Variants of a nanobody against SatD from Sulfitobacter

The starting design was a nanobody (VHH) of 115 residues, modelled with its three CDR loops against a largely helical surface of the target, a SatD family protein from Sulfitobacter. Every structure and every effect on binding described here is a computational prediction, not a measurement.

Target sequence: METWAIFTGDIVNSSAMSRGELSAAFDRLAEAAEIIAAWQDAPTRLTRFRGDGWQLSVRPTLTFRAAMVLRATVRRGAKTADTRIAIGIGPASLTGSDLADADGEALVASGHALDAMPRDRRLIAPNAPLALQCALPLADRLATGWTMRQAEVAYYMLAPDRPAQAALADSLGLTQQSVQGHVTAAGLDEVFEVCSLLESEEKLE

Starting nanobody: QLQLVESGGGLVQAGGSMRLSCAASRNIKKYTVGWHRQAPGKQRELVAKIIGPYGFYADSVKGRFTISRDNTKNTVYLQMNSLKVEDTAVYYCAARIFSSDEEYWGQGTQVTVSS

Structure prediction before any mutation:
């Protein structure tokens, strides 16, 4: 049985969102899930359940990057948009096209983590290696504080092969100076450093 | 049903450039769109795909080919530079809705690179 990071989440304040707003948030999640699948060379098996719930699978080495991309893609959609994400890492049997019939410790852990999530947190991984557990409270605070534009810049810049800031500026109708300002205010250089450390050090557990 | 029409293929000398277009019959915002190619006697292979703002490339074309999209025209482009004889193939556009196994394919356009 292979080790996976299972992400279980729900949309913050989904009952206050219009059906169109909720559908758009899920469209953004689906796009991000496809991008993560390409990064990890494996399907995420994105699964939706009961209105605003969702799950997906990530290779453990990409856990932090994937978490930040998923927060970014929801937060870039509207001022109050966000998602909670609870992560369980462990053995999982992933045999179908989605996670409906998936089995294993990672699924149990992620579901329990979401149920137990403190009201002031939106990102947790209680059974993760210590390095990830140490990074997540701070990264959670950072992502919760992103403006829509900061989240949008983060969404593009979290690619492992980041675009040049000038190219991103052109595509967003901003100056390069403005993009750098958003990178700094969003704390993205620090996020990139954590990504690099965790992705090169994941084997050290 | 999504319809895809490729255009822009033809004959080009090695070292030259060519741009392929894939026009879609409806909005493609929620689709992964890709270019595949099949050389004579070989299996079809993925060349490039675009997901949202991100392009992904086969190693054999990285640095030479660029995929892009224009959502207002429902069109995906493949800019092919520094073409090699080995790039000779029929090029197909394919699209799949995010997190789905349903794919739509164009009929293909021939690209021939002469030495």
């Amino acid at each position: 049985m292979e080790t996976w990071a299972i992400f279980t989440g729900d949309i913050v304040n989904s009952s206050a969102m219009s059906r169109g707003e909720l559908s758009a948030a899920f469209d953004r999640l689906a796009e991000a899930a496809e991008i993560i699948a390409a990064w990890q060379d494996a399907p995420t098996r994105l699964t939706r359940f009961r209105g605003d719930g969702w799950q997906l699978s990530v290779r453990p080495t990409l856990t932090f990057r994937a978490a930040m991309v998923l927060r970014a893609t929801v937060r870039r959609g509207a001022k109050t948009a966000d998602t909670r994400i609870a992560i369980g890492i462990g053995p999982a049997s992933l045999t179908g096209s989605d996670l409906a019939d998936a089995d294993g410790e990672a699924l149990v852990a992620s579901g329990h983590a979401l149920d137990a999530m403190p009201r002031d947190r939106r990102l947790i991984a209680p059974n993760a290696p210590l390095a990830l557990q140490c990074a997540l409270p701070l990264a959670d605070r950072l992502a919760t504080g992103w403006t829509m534009r900061q989240a949008e810049v983060a969404y593009y810049m979290l690619a492992p092969d980041r675009p040049a800031q000038a190219a991103l500026a052109d595509s967003l109708g901003l100056t390069q100076q403005s993009v750098q300002g958003h990178v700094t205010a969003a704390g993205l250089d620090e996020v990139f450093e954590v990504c690099s450390l965790l992705e090169s050090e994941e084997k050290l557990e | 049903q999504l319809q895809l029409v490729e255009s822009g293929g033809g004959l080009v000398q090695a070292g030259g450039s060519m741009r392929l277009s894939c026009a879609a019959s409806r909005n493609i915002k929620k689709y992964t769109v890709g270019w595949h190619r099949q050389a004579p006697g070989k299996q079809r292979e993925l060349v490039a795909k675009i997901i949202g703002p991100y392009g992904f490339y086969a190693d054999s074309v990285k640095g030479r080919f660029t995929i892009s999209r224009d959502n207002t025209k429902n069109t995906v482009y493949l800019q092919m530079n520094s073409l090699k004889v080995e790039d000779t193939a029929v090029y197909y556009c394919a699209a799949r809705i995010f997190s789905s196994d349903e794919e739509y394919w164009g009929q293909g356009t021939q690209v021939t690179v002469s030495s």

Residues are numbered sequentially along each chain, without an antibody numbering scheme. In CDR1, the binder's Lys30 formed a salt bridge with target Asp27. CDR2 covered a mostly hydrophobic patch, with Ile51 against target Glu34 and Ile35, Pro53 against Tyr155 and Tyr156, Tyr54 against Ile35, Tyr155 and Ala159, and Phe56 against Ala38 and Trp39. In CDR3, Phe98 lay across target Ala30, Glu31 and Glu34, while Arg96 and the backbone of Ser99 made polar contacts with Glu34. Framework residue Lys62 formed a salt bridge with target Asp161. Each mutant was made by swapping binder residues in the working design, meaning the best sequence up to that point, and was compared with it.

The first mutant was Lys49→Leu/Ser99→Arg. Lys49 in CDR2 only grazed target Ala38, and the backbone of Ser99 hydrogen-bonded to target Glu34. Predicted binding was greatly reduced, and no reliable complex was modelled. A long arginine may have disturbed the way CDR3 met the helix, but its effect could not be separated from that of the leucine.

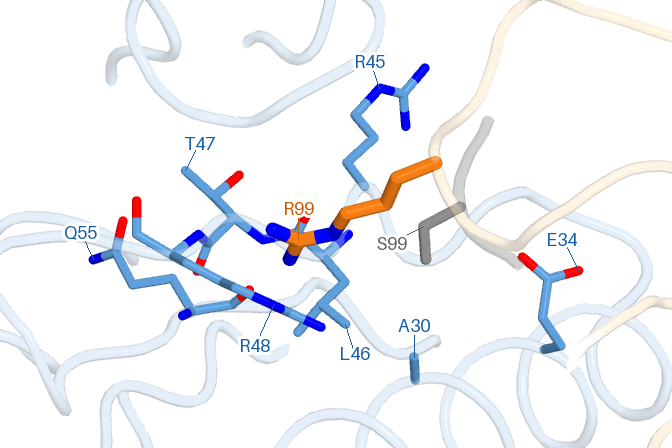
Ser99→Arg laid onto the working design's pose, with the old side chain in gray, the new one in orange and target residues, including Ala30, Glu34 and Leu46, in blue. The close-ups each come from a single predicted structure, whose polar contacts are dashed; a bond that most other predictions lack is treated as absent in the text.

Phe56→Asp replaced the ring that rested on target Ala38 and Trp39. Predicted affinity decreased sharply, leaving the nanobody without a convincing placement. A carboxylate is costly to remove from water, and these nonpolar neighbours probably offered it nothing in return.

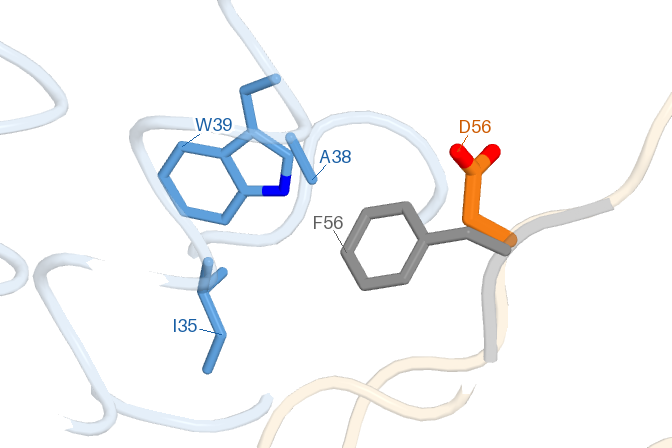
Phe56→Asp overlaid on the working design's pose, beside target Ile35, Ala38 and Trp39.

Lys30→Asn/Gly52→His changed both the lysine paired with target Asp27 and a CDR2 glycine in marginal contact with target Glu31. This mutant had far weaker predicted binding, and its position on the target was uncertain. Asparagine cannot form a salt bridge, and histidine needs much more room than glycine, so either swap or both could have been responsible.

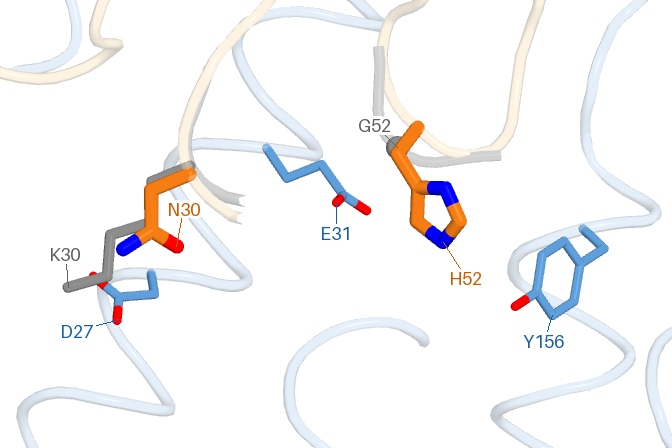
Lys30→Asn/Gly52→His laid onto the working design's pose, with target Asp27, Glu31 and Tyr156.

Phe56→Leu put an aliphatic side chain where the ring met target Ala38 and Trp39. The decrease in predicted affinity was large, and no dependable pose emerged. Together with the aspartate result, this suggested that being hydrophobic was not enough here, and that the size or flat face of phenylalanine mattered next to the tryptophan.

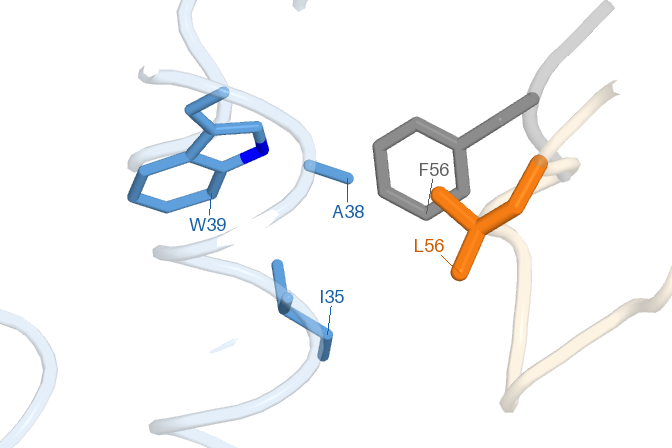
Phe56→Leu with target Ile35, Ala38 and Trp39.

Tyr54→Val exchanged a residue that touched target Ile35, Tyr155 and Ala159 and hydrogen-bonded to the backbone of Tyr155. Predicted binding fell steeply, and the complex was too uncertain for new contacts to be read. With the loops as they stood in this sequence, the interface seemed to depend on the tyrosine's reach or its hydrogen bond.

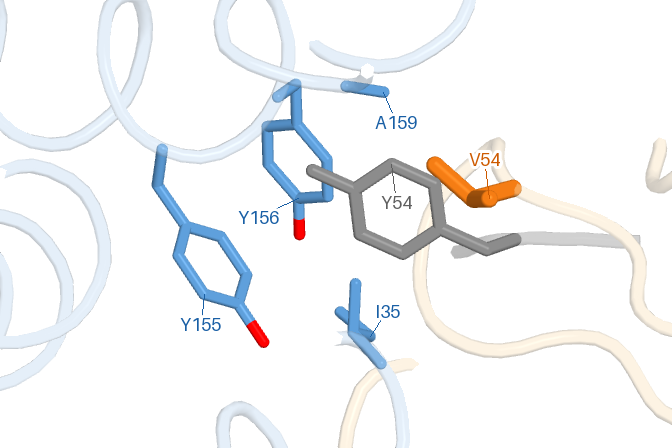
Tyr54→Val with target Ile35, Tyr155, Tyr156 and Ala159.

Lys30→Asp reversed the charge of the side chain that lay against target Asp27 and formed a salt bridge with it. Predicted affinity was much lower, with no settled binding arrangement. The likely cause was that an attraction had given way to repulsion between carboxylates.

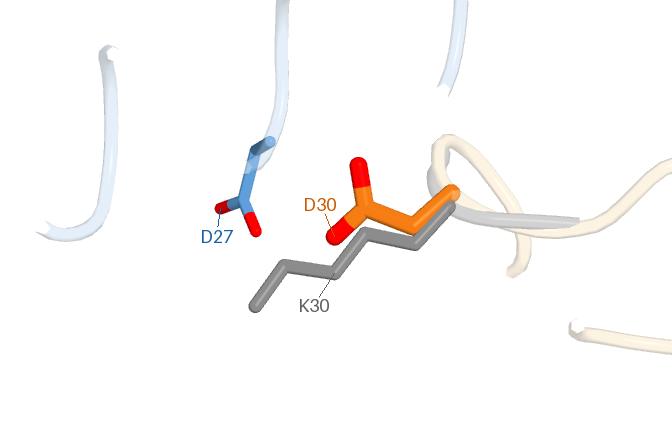
Lys30→Asp superimposed on the working design's pose, near target Asp27.

Arg96→His altered the CDR3 residue that formed a salt bridge with target Glu34. The swap greatly reduced predicted binding, and the nanobody could not be placed with confidence. Histidine is shorter than arginine and mostly uncharged at neutral pH, so it probably could not maintain the pairing.

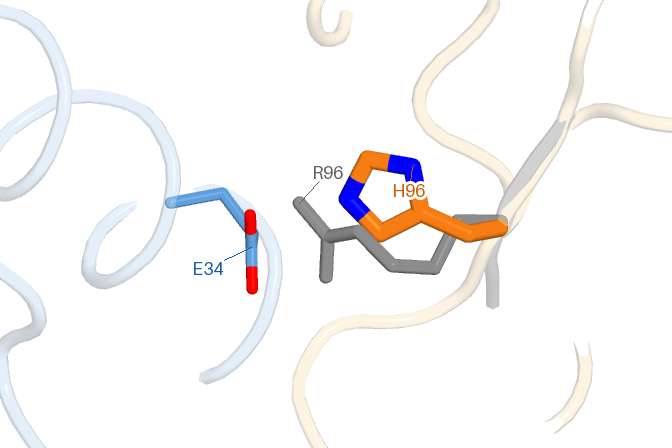
Arg96→His laid onto the working design's pose, near target Glu34.

Tyr54→Glu brought an acid to the site where the ring contacted target Ile35, Tyr155 and Ala159. A large loss of predicted affinity followed, and no trustworthy pose was found. Glutamate presumably gave up the ring's packing while putting a charge against a mostly nonpolar patch.

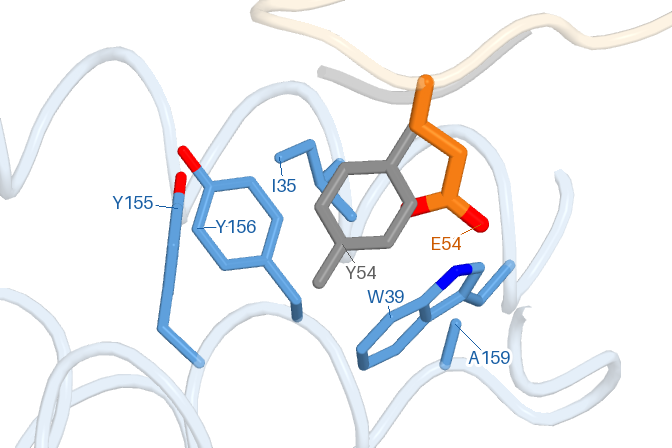
Tyr54→Glu overlaid on the working design's pose, with target Ile35, Trp39, Tyr155, Tyr156 and Ala159.

Phe98→Arg replaced the ring lying across target Ala30, Glu31 and Glu34. Predicted binding was severely reduced, and the model gave no well-defined interface. Although nearby glutamates might seem to invite arginine, the phenylalanine probably covered their carbon stems and the alanine in a way that a flexible, charged side chain could not.

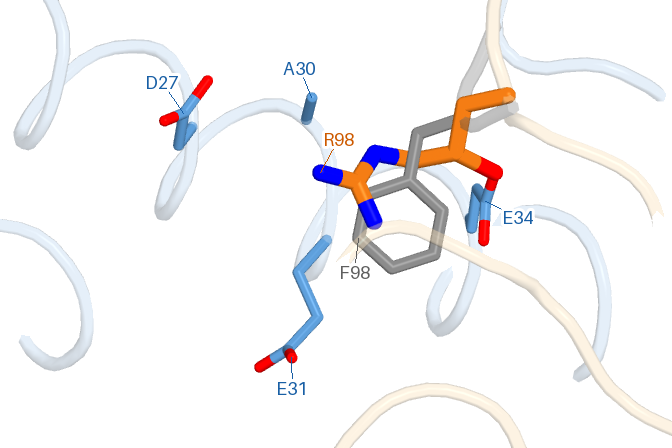
Phe98→Arg with target Asp27, Ala30, Glu31 and Glu34.

Arg96→Tyr substituted an aromatic residue for the salt-bridge partner of target Glu34. Predicted affinity dropped far below that of the working design, and no pose was reliable. Tyrosine can donate a hydrogen bond but carries no positive charge, which pointed to the charge as the important feature.

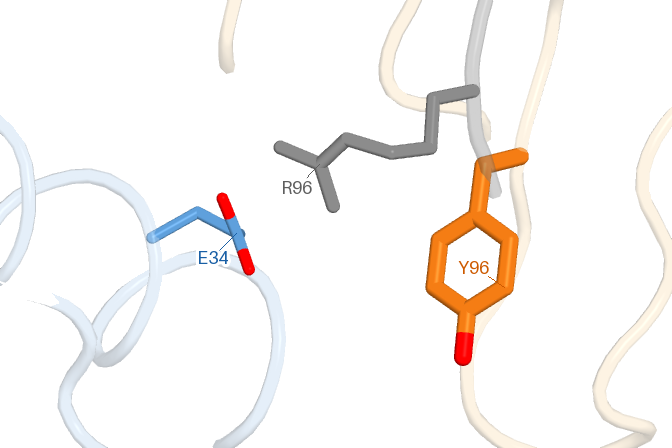
Arg96→Tyr beside target Glu34.

Gly52→Pro changed the glycine that just brushed target Glu31. The result was a steep reduction in predicted binding, without a credible complex. So light a contact did not explain the loss, although proline's restricted backbone may have been incompatible with the CDR2 turn.

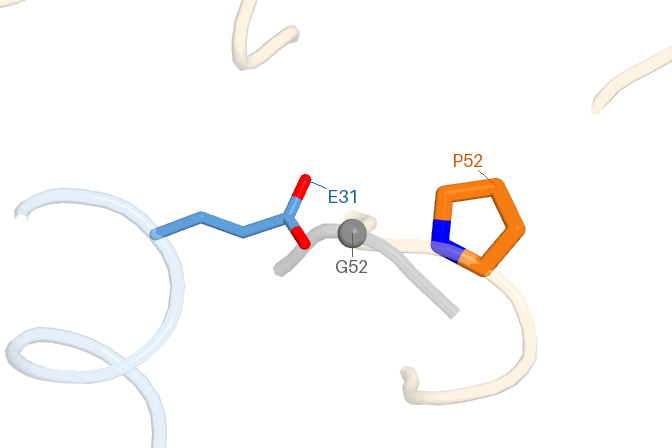
Gly52→Pro beside target Glu31.

Thr32→Val swapped a hydroxyl for a methyl group on a CDR1 residue that only skimmed target Glu34. Predicted binding improved, and this mutant became the working design. Val32 packed against Glu34, so a side chain of nearly the same shape but without the polar group probably sat better against the glutamate's carbon atoms.

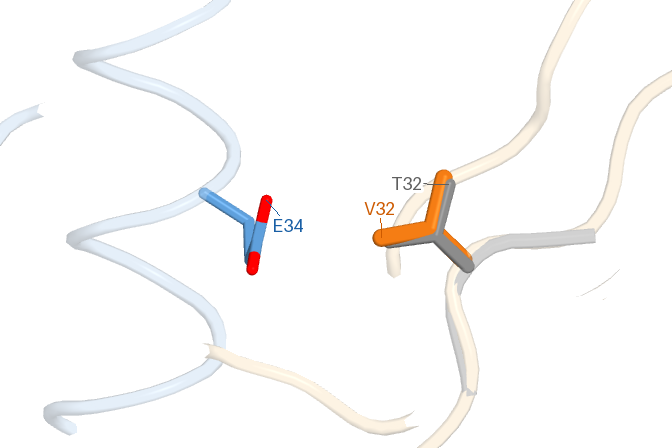
Thr32→Val beside target Glu34.

Tyr54→Arg was made with Val32 in place. In that design the tyrosine touched target Ile35, Tyr155, Tyr156 and Ala159 and hydrogen-bonded to the backbones of Tyr155 and Tyr156. Predicted affinity decreased greatly, and the binding geometry was left unresolved. Since glutamate had also fared badly, the patch appeared to suit neither charge.

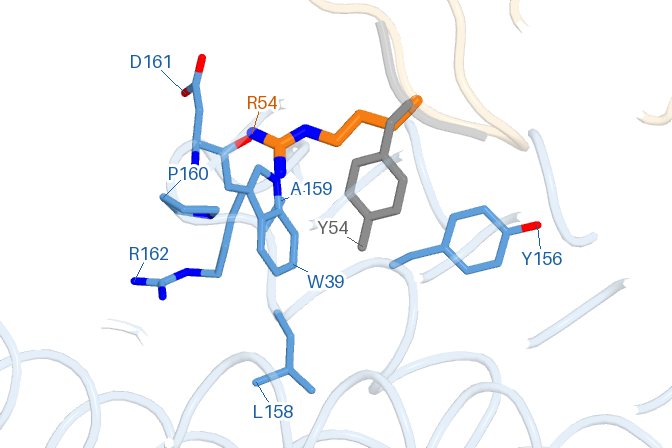
Tyr54→Arg laid onto the working design's pose, with target residues including Trp39, Tyr156, Ala159 and Asp161.

Pro53→Ile/Ile97→Glu combined swaps in CDR2 and CDR3. The proline rested on target Tyr155 and Tyr156, whereas Ile97 hardly reached target Glu34. Predicted affinity increased, and both swaps were carried forward with Val32. Ile53 packed against Tyr156 alone, Glu97 stayed at the fringe of Glu34, and the binder's Phe56 lost a contact with target Ile35 that it had made in the previous working design. These contacts did not account for the gain. Removing proline may have let CDR2 settle differently, but neither swap was tested alone.

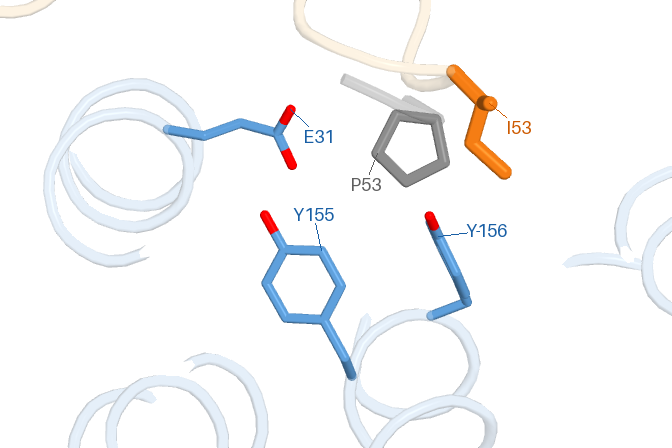
Pro53→Ile with target Glu31, Tyr155 and Tyr156.

Lys30→His placed an imidazole at the position that packed and paired with target Asp27. Predicted binding was much reduced. His30 still touched Asp27, but the salt bridge was gone, suggesting that contact without a positive charge was insufficient.

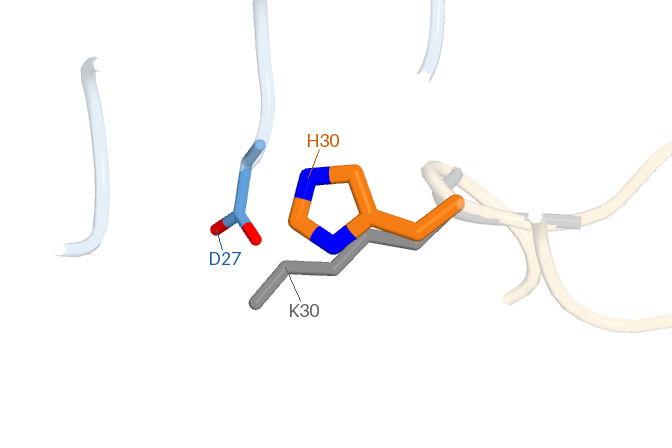
Lys30→His beside target Asp27.

Lys30→Asp/Gly52→Ile replaced the partner of target Asp27 along with the glycine at the edge of target Glu31. The pair caused a large decrease in predicted affinity. Asp30 made no consistent contact with the target, while Ile52 packed against Glu31 and Ile35. Elsewhere, the binder's Tyr54 lost its hydrogen bond to the backbone of target Tyr155, and Phe98 lost contact with target Ala30. The missing salt bridge probably contributed, and the isoleucine may have displaced its neighbours, though its own effect was not isolated.

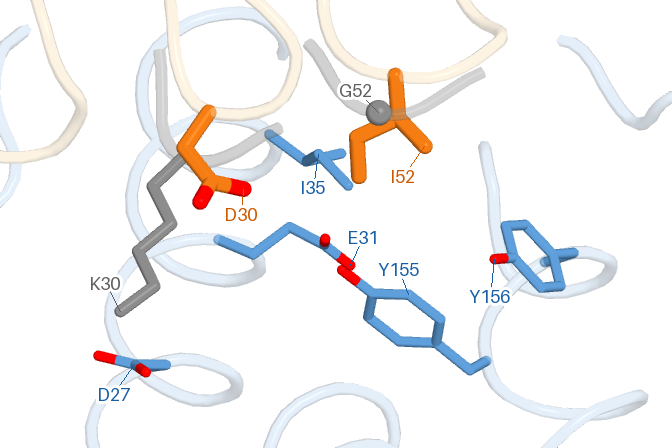
Lys30→Asp/Gly52→Ile with target Asp27, Glu31, Ile35, Tyr155 and Tyr156.

Tyr54→Val was made in the working design containing Val32, Ile53 and Glu97. The tyrosine lay against target Ile35, Tyr155, Tyr156 and Ala159, with hydrogen bonds to the backbones of Tyr155 and Tyr156. Predicted binding was improved, and the swap was kept. Val54 packed against target Ile35 and Tyr156 without those hydrogen bonds, and the binder's Phe56 regained its contact with Ile35. The same swap had greatly reduced predicted binding in the starting design, so its effect depended on the swaps made in between. One plausible reading is that isoleucine in place of the adjacent proline let the loop bring a small hydrophobic residue close to the target, but Val32 or Glu97 could also have mattered.

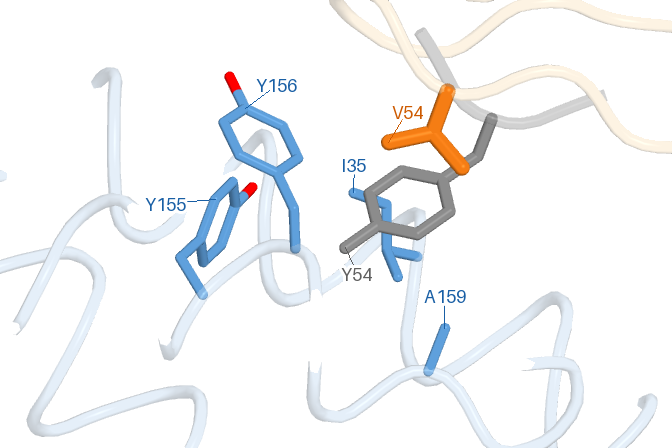
Tyr54→Val among target Ile35, Tyr155, Tyr156 and Ala159.

Arg96→Tyr was then made in the design carrying Val54, where the arginine still formed its salt bridge with target Glu34. Predicted affinity decreased, though less drastically than with the same swap in the starting design, and arginine was retained. Tyr96 packed against Glu34 and hydrogen-bonded to it, which apparently made up only part of the lost charge pairing.

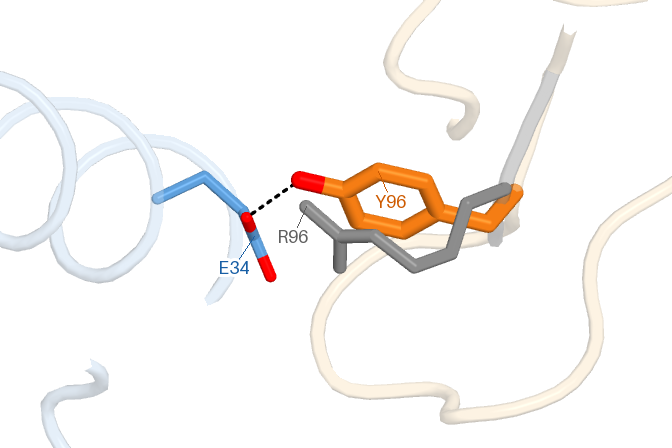
Arg96→Tyr next to target Glu34.

The best design overall was Thr32→Val/Pro53→Ile/Tyr54→Val/Ile97→Glu. Its predicted binding was greatly improved over the start, and its interface was modelled with confidence.

Final nanobody: QLQLVESGGGLVQAGGSMRLSCAASRNIKKYVVGWHRQAPGKQRELVAKIIGIVGFYADSVKGRFTISRDNTKNTVYLQMNSLKVEDTAVYYCAAREFSSDEEYWGQGTQVTVSS

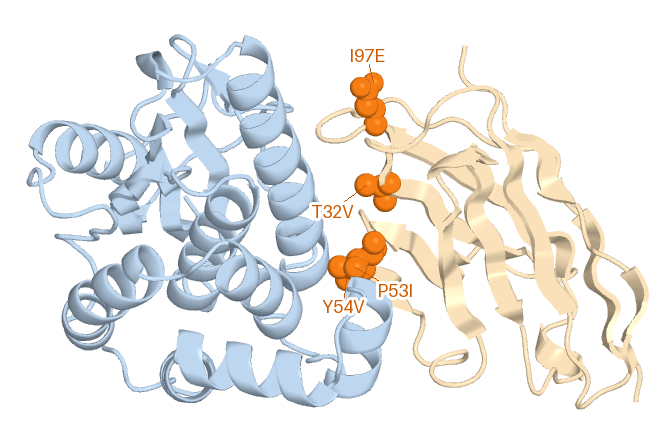
The whole final complex, with the target in pale blue, the binder in pale orange and the side chains that differ from the start as orange spheres.

The predictions favored a binder that met the target's acidic helix with positive charges at specific sites, Lys30 for target Asp27 and Arg96 for target Glu34. Around those pairs they favored nonpolar packing, with Val32 on target Glu34 and Phe98 across target Ala30, Glu31 and Glu34. The best design also kept Ile51 against target Glu34 and Ile35, and the hydrogen bond from the Ser99 backbone to Glu34. On the neighbouring hydrophobic patch, the preference was for aromatic Phe56 against target Ile35, Ala38 and Trp39, with aliphatic Ile53 and Val54 against target Tyr156. Valine at binder position 54 was favored only once Val32, Ile53 and Glu97 were present, so a swap judged in one sequence may deserve another look in a later one.

The predictions argued against removing the positive charge at binder position 30 or 96, introducing charge at 54, 56 or 98, and trading the ring at 56 for leucine. They also favored leaving the binder's Gly52 alone, although proline was the only replacement tested there by itself.